The target was small ribosomal subunit protein uS17.

Target sequence: MSELNSTNPVATSPTPTAAAAGPAPVRRGQRKERIGVVVSNKMHKTIVVRVERRFPHPRYGKIITAYKKFYAHDETNQAQVGDRVRIMECRPLSKTKRWRLVEILERAAATPAASA

Starting binder sequence: EEYEEEEIIDEEQAKEVFKEFTEEFREAMRSGSLTPEYVERMIRMAYQMYDFFEDELAEEFEEFKRLVREYLRR

In silico complex, binder last:
């Protein structure tokens, strides 16, 4: 039991490289994903997915809740209203961004009335 | 479950809300009342909003970035 000598050689501190905080990584081909709930599937091969995101207010301690409806391609019309789905940004062929259904994460709990 | 709804914004309101934050930033910068902590929170939120809304905020986000660059030159 003798910890009376703690020697910390004060070596040269590395000069901090002036790295600009927050440069975005350059990654081509990385597509954004969104998770939300299908709110409409009335359109042919197109579903409307509502995505919700929360932002802390920078000045006050309250939360701002934002939502946005995304239009995603459902090639097989497999998603139903109420399903929790993952959509992914697809390569744009026009000036309009496109999203596509990738996966159904969770089916609506009860049997939907329109399961035909 | 979650009954606390503070403020809900959609695509239509995103521009107005973002503009209000930009105006607050601009006024604080002119009056010299910005703190580093507040600036960091504003930047973080602005990037998160832009990442979510994208096209809805394209012009407004460019203006905000210009103000941040002006602040950092000091």
């Amino acid at each position: 039991m003798s910890e009376l000598n703690s020697t910390n050689p004060v070596a040269t501190s590395p000069t901090p490289t002036a790295a600009a905080a927050g440069p975005a990584p350059v990654r081509r081909g990385q597509r954004k994903e969104r998770i939300g709930v299908v709110v409409s599937n009335k359109m042919h091969k197109t579903i409307v997915v509502r995505v919700e995101r929360r932002f802390p207010h920078p000045r006050y301690g309250k939360i701002i809740t934002a939502y946005k409806k995304f239009y995603a391609h459902d090639e097989t019309n497999q998603a139903q209203v109420g399903d929790r789905v993952r959509i992914m940004e697809c390569r744009p062929l026009s000036k309009t961004k496109r999203w596509r259904l990738v996966e159904i994460l969770e089916r609506a709990a009860a049997t939907p009335a329109a399961s035909a | 479950e979650e009954y606390e709804e503070e403020e809900i914004i959609d695509e239509e309101q995103a521009k107005e809300v973002f503009k209000e934050f930009t105006e607050e930033f601009r006024e604080a910068m002119r009056s010299g009342s910005l703190t580093p902590e507040y600036v960091e929170r504003m930047i973080r939120m602005a990037y998160q909003m832009y990442d979510f809304f994208e096209d809805e905020l394209a012009e407004e986000f460019e203006e905000f970035k210009r103000l941040v660059r002006e602040y950092l030159r000091r």

All structures were predicted, and every binding outcome was computed from them rather than measured.

The first trial swapped E to L at position 7 and I to L at position 8 of the binder, and predicted binding came out about level with the starting design, which remained the baseline. Position 7, in the binder's strand, kept its backbone hydrogen bond to target T65 and added contact with target I64, while position 8 shifted from target Y67 to T65. Backbone pairing needs no particular side chain, which may explain the tolerance.

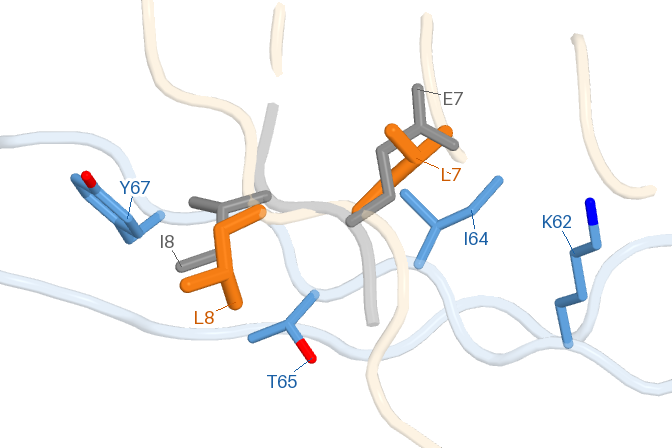
E to L at position 7 and I to L at position 8, with old side chains gray, new ones orange and target K62, I64, T65 and Y67 blue. Only one of the repeated predictions is pictured each time, with dashes for its possible hydrogen bonds; the text counts only contacts that most of the models share.

Trial 2 swapped E to L at position 11 and F to R at position 53, and predicted affinity worsened sharply. In the baseline, both loop residues lay against target K68, and binder F53 also met target A66. The variant could not be placed reliably. Removing an acid and adding a positive charge near a lysine was plausibly unfavorable, although neither swap was isolated.

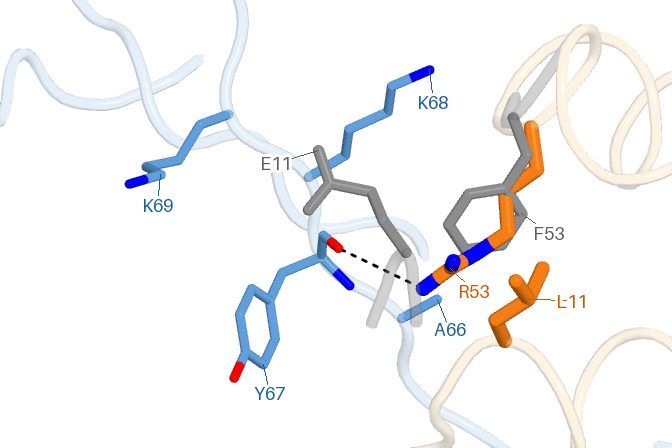
F to R at position 53 and E to L at position 11, beside target A66, Y67, K68 and K69.

Upon swapping E to D at position 4 and Q to N at position 48 in trial 3, the complex was predicted to form more readily. Position 4 had no consistent target contact before or after. In the binder's second helix, the shorter N48 stayed against target F55 and gained hydrogen bonds to target R53, while binder E24 gained a salt bridge to target R59. The swaps could not be credited separately, and both entered the baseline.

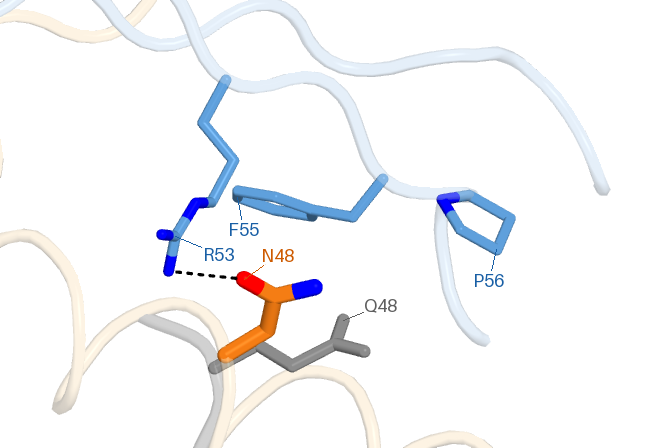
Q to N at position 48, with target R53, F55 and P56.

Trial 4 placed an M to F swap at position 45, and modelled affinity roughly matched the baseline. The ring kept the methionine's contacts with target F55 and P58 and reached target I64. Losses elsewhere may have offset this, as binder F21 left target H57 and binder N48 lost its backbone hydrogen bond to target R53. The baseline was unchanged.

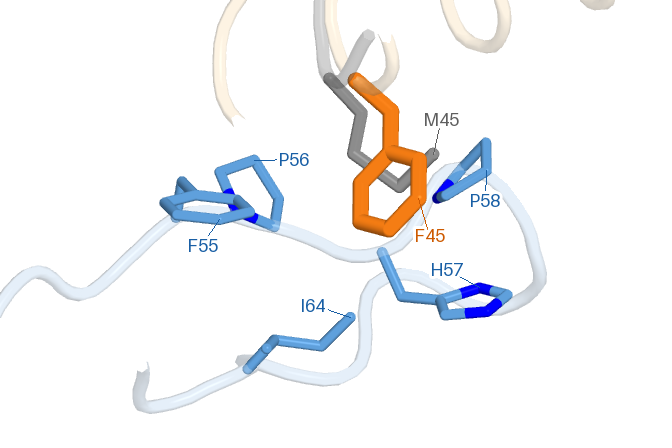
M to F at position 45, among target F55, H57, P58 and I64.

Following E to N at position 11 and F to H at position 53 in trial 5, expected affinity fell far below the baseline. Binder E11 had touched target K68 and hydrogen-bonded to the backbone of target K69, while binder F53 had rested on target A66 and K68. No dependable binding arrangement emerged. The smaller polar replacements may have covered this patch poorly, but either could have been responsible.

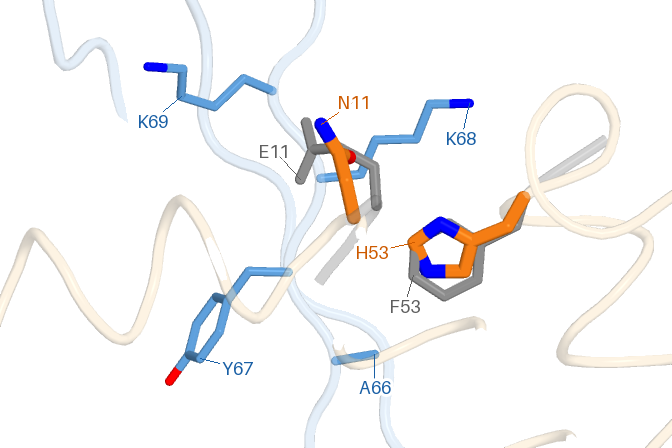
F to H at position 53 and E to N at position 11, near target A66, Y67, K68 and K69.

Trial 6 swapped F to Y at position 53, and the design came out ahead in predicted binding. The tyrosine preserved the contacts with target A66 and K68, added one with target Y67 and hydrogen-bonded to that residue's backbone. Its hydroxyl apparently supplied a polar anchor without sacrificing the ring's packing. The swap was carried forward.

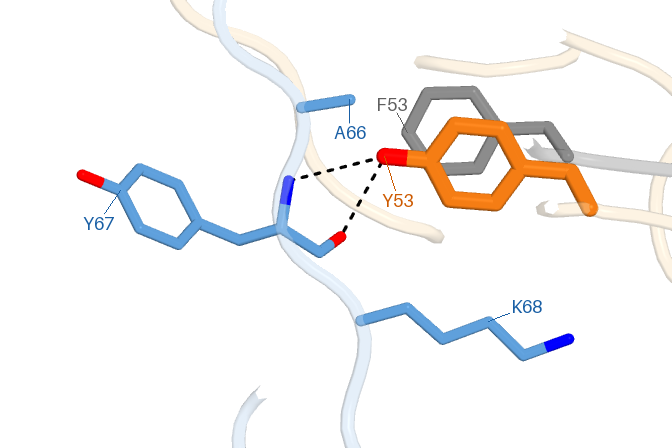
F to Y at position 53, with target A66, Y67 and K68.

Trial 7 swapped F to Y at position 52, and computed affinity worsened greatly. Binder F52, at the end of the second helix, had nestled among target V51, R53, A66, Y67, K68 and F70. The variant had no reliable placement, so its contacts could not be read. A snug, largely nonpolar pocket probably offered a hydroxyl neither room nor a partner.

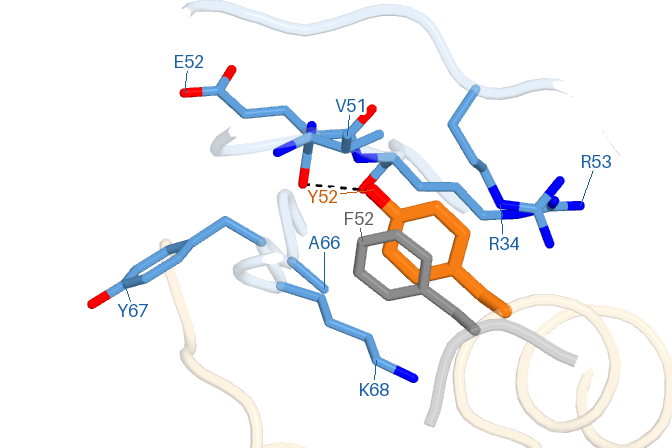
F to Y at position 52, amid target V51, R53, A66, Y67 and K68.

Upon swapping E to R at position 11 and D to E at position 51 in trial 8, the complex was predicted to form much less readily. The longer acid at position 51 retained salt bridges to target K32, R34 and R53. Binder R11, however, lost the contacts with target K68 and K69 and only grazed target Y67. Charge reversal beside these lysines seemed the likelier cause, though it was not tested alone.

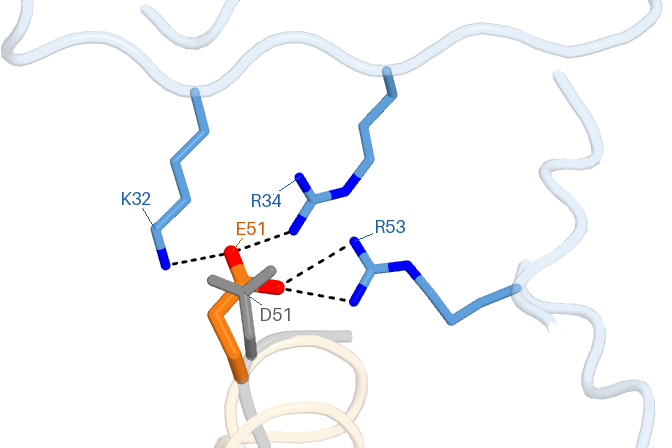
D to E at position 51, facing target K32, R34 and R53.

Trial 9 placed M to F at position 45 on the baseline that now carried Y53, and predicted affinity increased. Where the methionine had touched only target P58, the ring spanned target F55, H57, P58 and I64. Binder Y3 also settled against target G61, K62 and I63, although binder F21 left target H57 and I64. The swap was kept. Its neutral result in trial 4 suggested that the value of filling this patch depended on the rest of the interface.

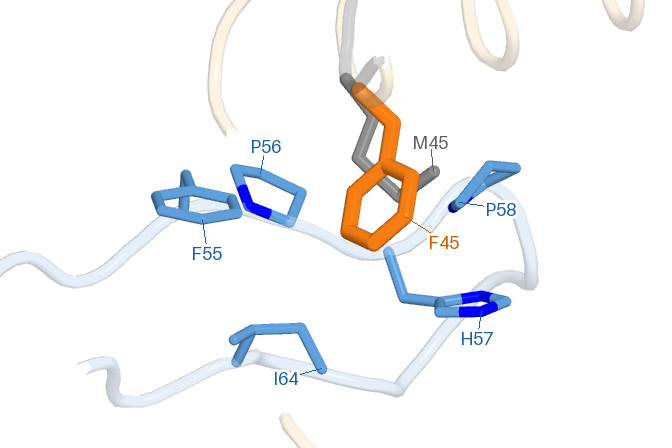
M to F at position 45, with the old binder laid onto the new pose near target F55, H57, P58 and I64.

Following F to M at position 45 and L to V at position 72 in trial 10, modelled affinity decreased. The methionine held target F55 and P58 but gave up H57 and I64, and binder Y3 lost its target contacts. Position 72, in the third helix, made no lasting contact in either form. Loss of the ring was the more plausible cause, in line with trial 9.

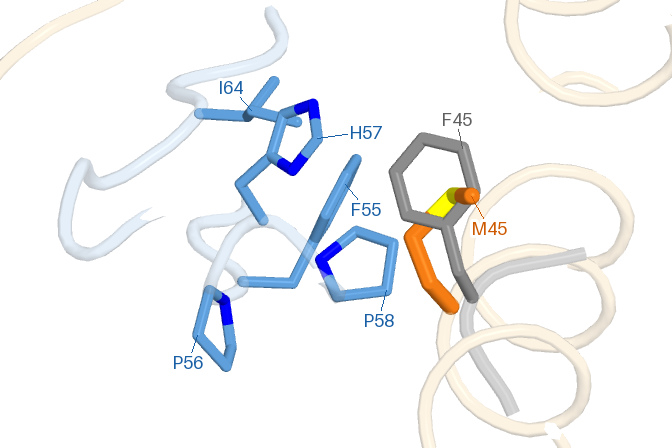
F to M at position 45, beside target F55, H57, P58 and I64.

Trial 11 swapped D to E at position 55, and predicted binding came out about even with the baseline. This third-helix acid kept its salt bridge to target R98 and added one to target K68. Exposed salt bridges compete with water and often contribute little, which may be why the addition brought no clear gain. The swap was not retained.

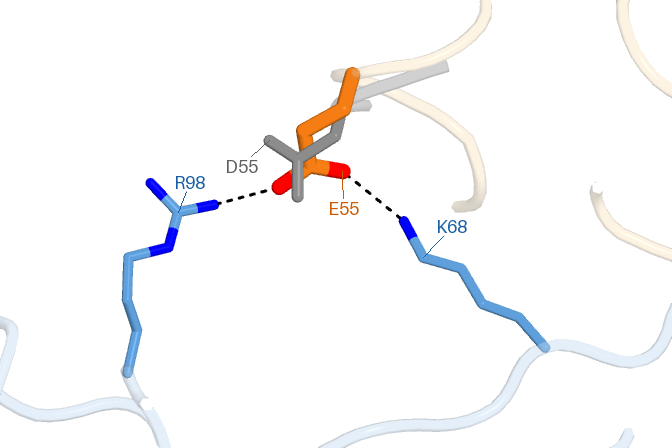
D to E at position 55, with target K68 and R98.

Trial 12 swapped E to P at position 11 and D to A at position 55, and expected affinity worsened severely. The proline lost the contacts with target K68 and K69 and merely brushed target Y67, while the alanine lost the salt bridge to target R98. Both swaps removed acids facing a basic surface, and proline may also have strained the loop. Their shares of the loss were unresolved.

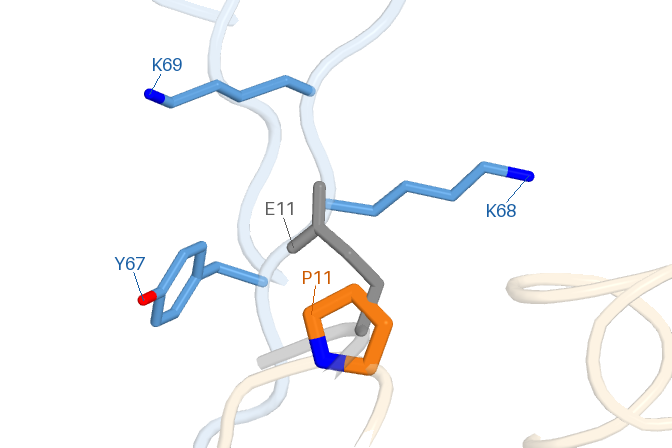
E to P at position 11, near target Y67, K68 and K69.

Upon swapping F to Y at position 45 in trial 13, the complex was predicted to form less readily. The tyrosine stayed on target F55 and P58 but no longer reached H57 or I64, and binder D4 lost its backbone hydrogen bond to target G61. The hydroxyl may have kept the ring from seating fully in this mostly nonpolar patch.

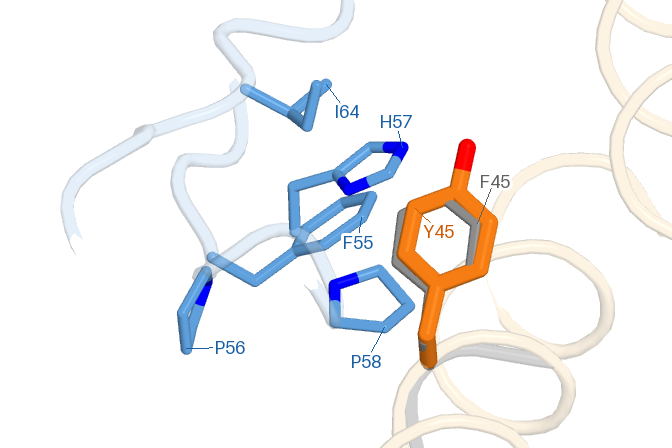
F to Y at position 45, among target F55, H57, P58 and I64.

Trial 14 placed a Y to F swap at position 3, and computed affinity approximately matched the baseline. This loop residue remained against target G61, K62 and I63 and also reached target P56, while binder R41 lost its packing against target Y60. The hydroxyl at position 3 therefore appeared dispensable, but the baseline stayed as it was.

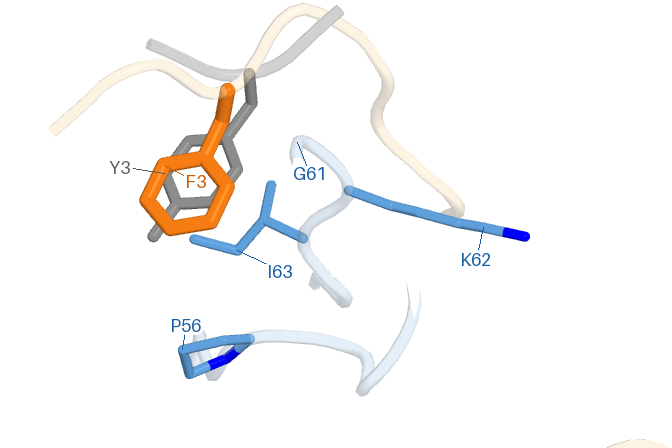
Y to F at position 3, with target P56, G61, K62 and I63.

Following E to R at position 5 in trial 15, predicted affinity decreased. Binder E5 had formed a salt bridge with target K62 and backbone hydrogen bonds with target G61 and I63, whereas the arginine held no stable contact. Binder I8 now paired with the backbone of target T65, suggesting that repulsion from the lysine had shifted the strand's alignment.

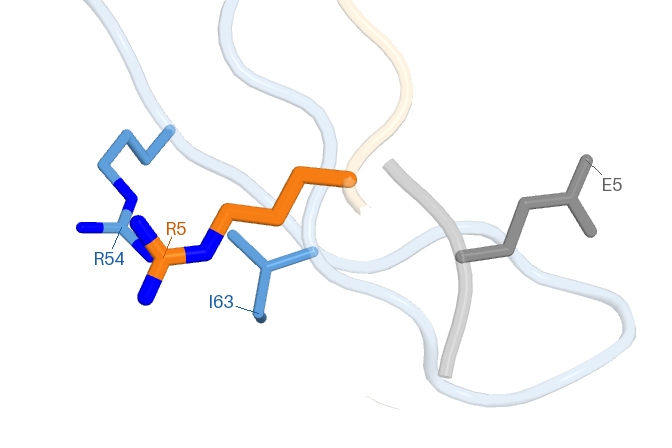
E to R at position 5, with the old binder overlaid on the new pose near target R54 and I63.

Trial 16 swapped F to Y at position 45 and Y to N at position 53, and the design came out far behind in modelled binding. Binder Y45 again missed target H57 and I64. Binder N53 only skimmed target K68, giving up the ring's packing and the hydrogen bond to the backbone of target Y67. The drop exceeded that for Y45 alone in trial 13, pointing to an added cost of losing the tyrosine at position 53.

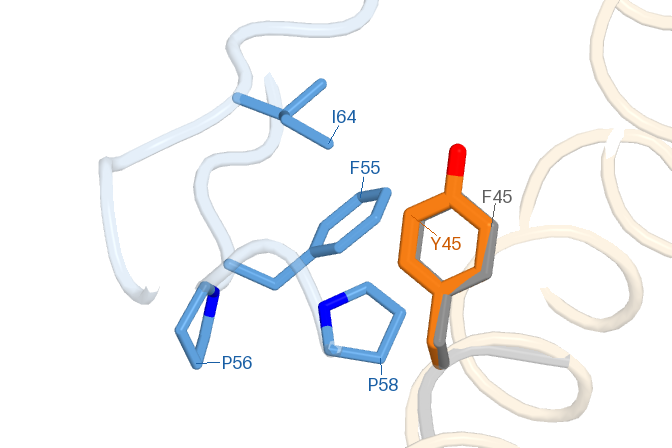
F to Y at position 45, with the old binder overlaid on the new pose beside target F55, P58 and I64.

Trial 17 swapped E to N at position 54, and predicted affinity worsened greatly. Binder E54, in the third helix, had formed a salt bridge with target K32, which the shorter, neutral asparagine scarcely reached. Binder D4 and E5 also lost backbone hydrogen bonds to target G61. The missing charge probably mattered, though the local contacts did not explain these distant changes.

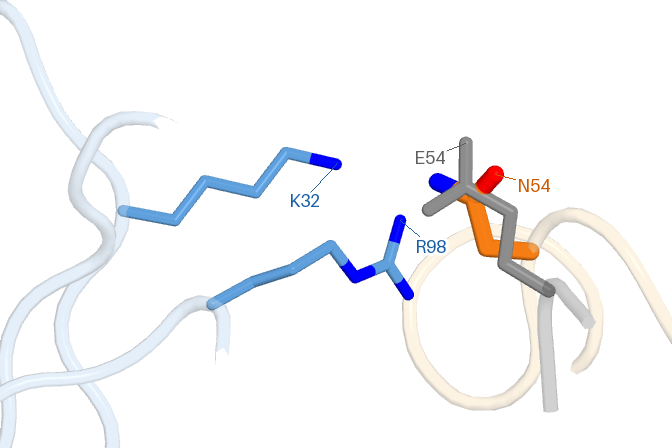
E to N at position 54, with target K32 and R98.

The best design was that of trial 9, with predicted binding far better than at the start. It carried E to D at position 4, M to F at position 45, Q to N at position 48 and F to Y at position 53.

Final binder sequence: EEYDEEEIIDEEQAKEVFKEFTEEFREAMRSGSLTPEYVERMIRFAYNMYDFYEDELAEEFEEFKRLVREYLRR

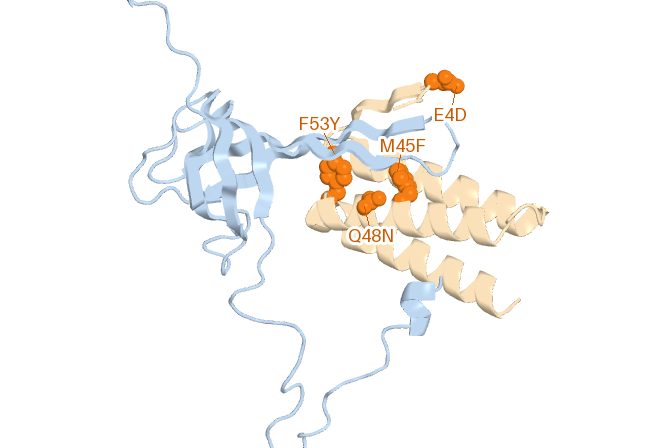
The whole final complex, with the target pale blue, the binder pale orange and side chains that differ from the start as orange spheres.

Overall, the predictions favored a binder whose strand, at positions 5 to 9, paired with the target backbone from G61 to Y67, supported by aromatic side chains. Phenylalanine suited binder position 52, in the pocket by target V51 and F70, and, once binder Y53 was present, position 45, against target F55, H57, P58 and I64. Tyrosine suited position 53, where it could hydrogen-bond to the target backbone. N48 and D4 in the binder were favored as a pair.

Around these rings, the predictions favored acids facing the target's basic residues: binder E5 by target K62, binder E11 by target K68 and K69, and binder D51 and E54 by target K32. The evidence for position 11 came only from paired swaps, and that for position 51 from its contacts. Either acid served at position 55, and either ring at position 3. The changes to avoid were a hydroxyl on the ring at 45 or 52, a positive charge at 5, a shorter neutral residue at 54 and, less certainly, replacing the glutamate at 11 or placing a smaller polar or basic residue at 53.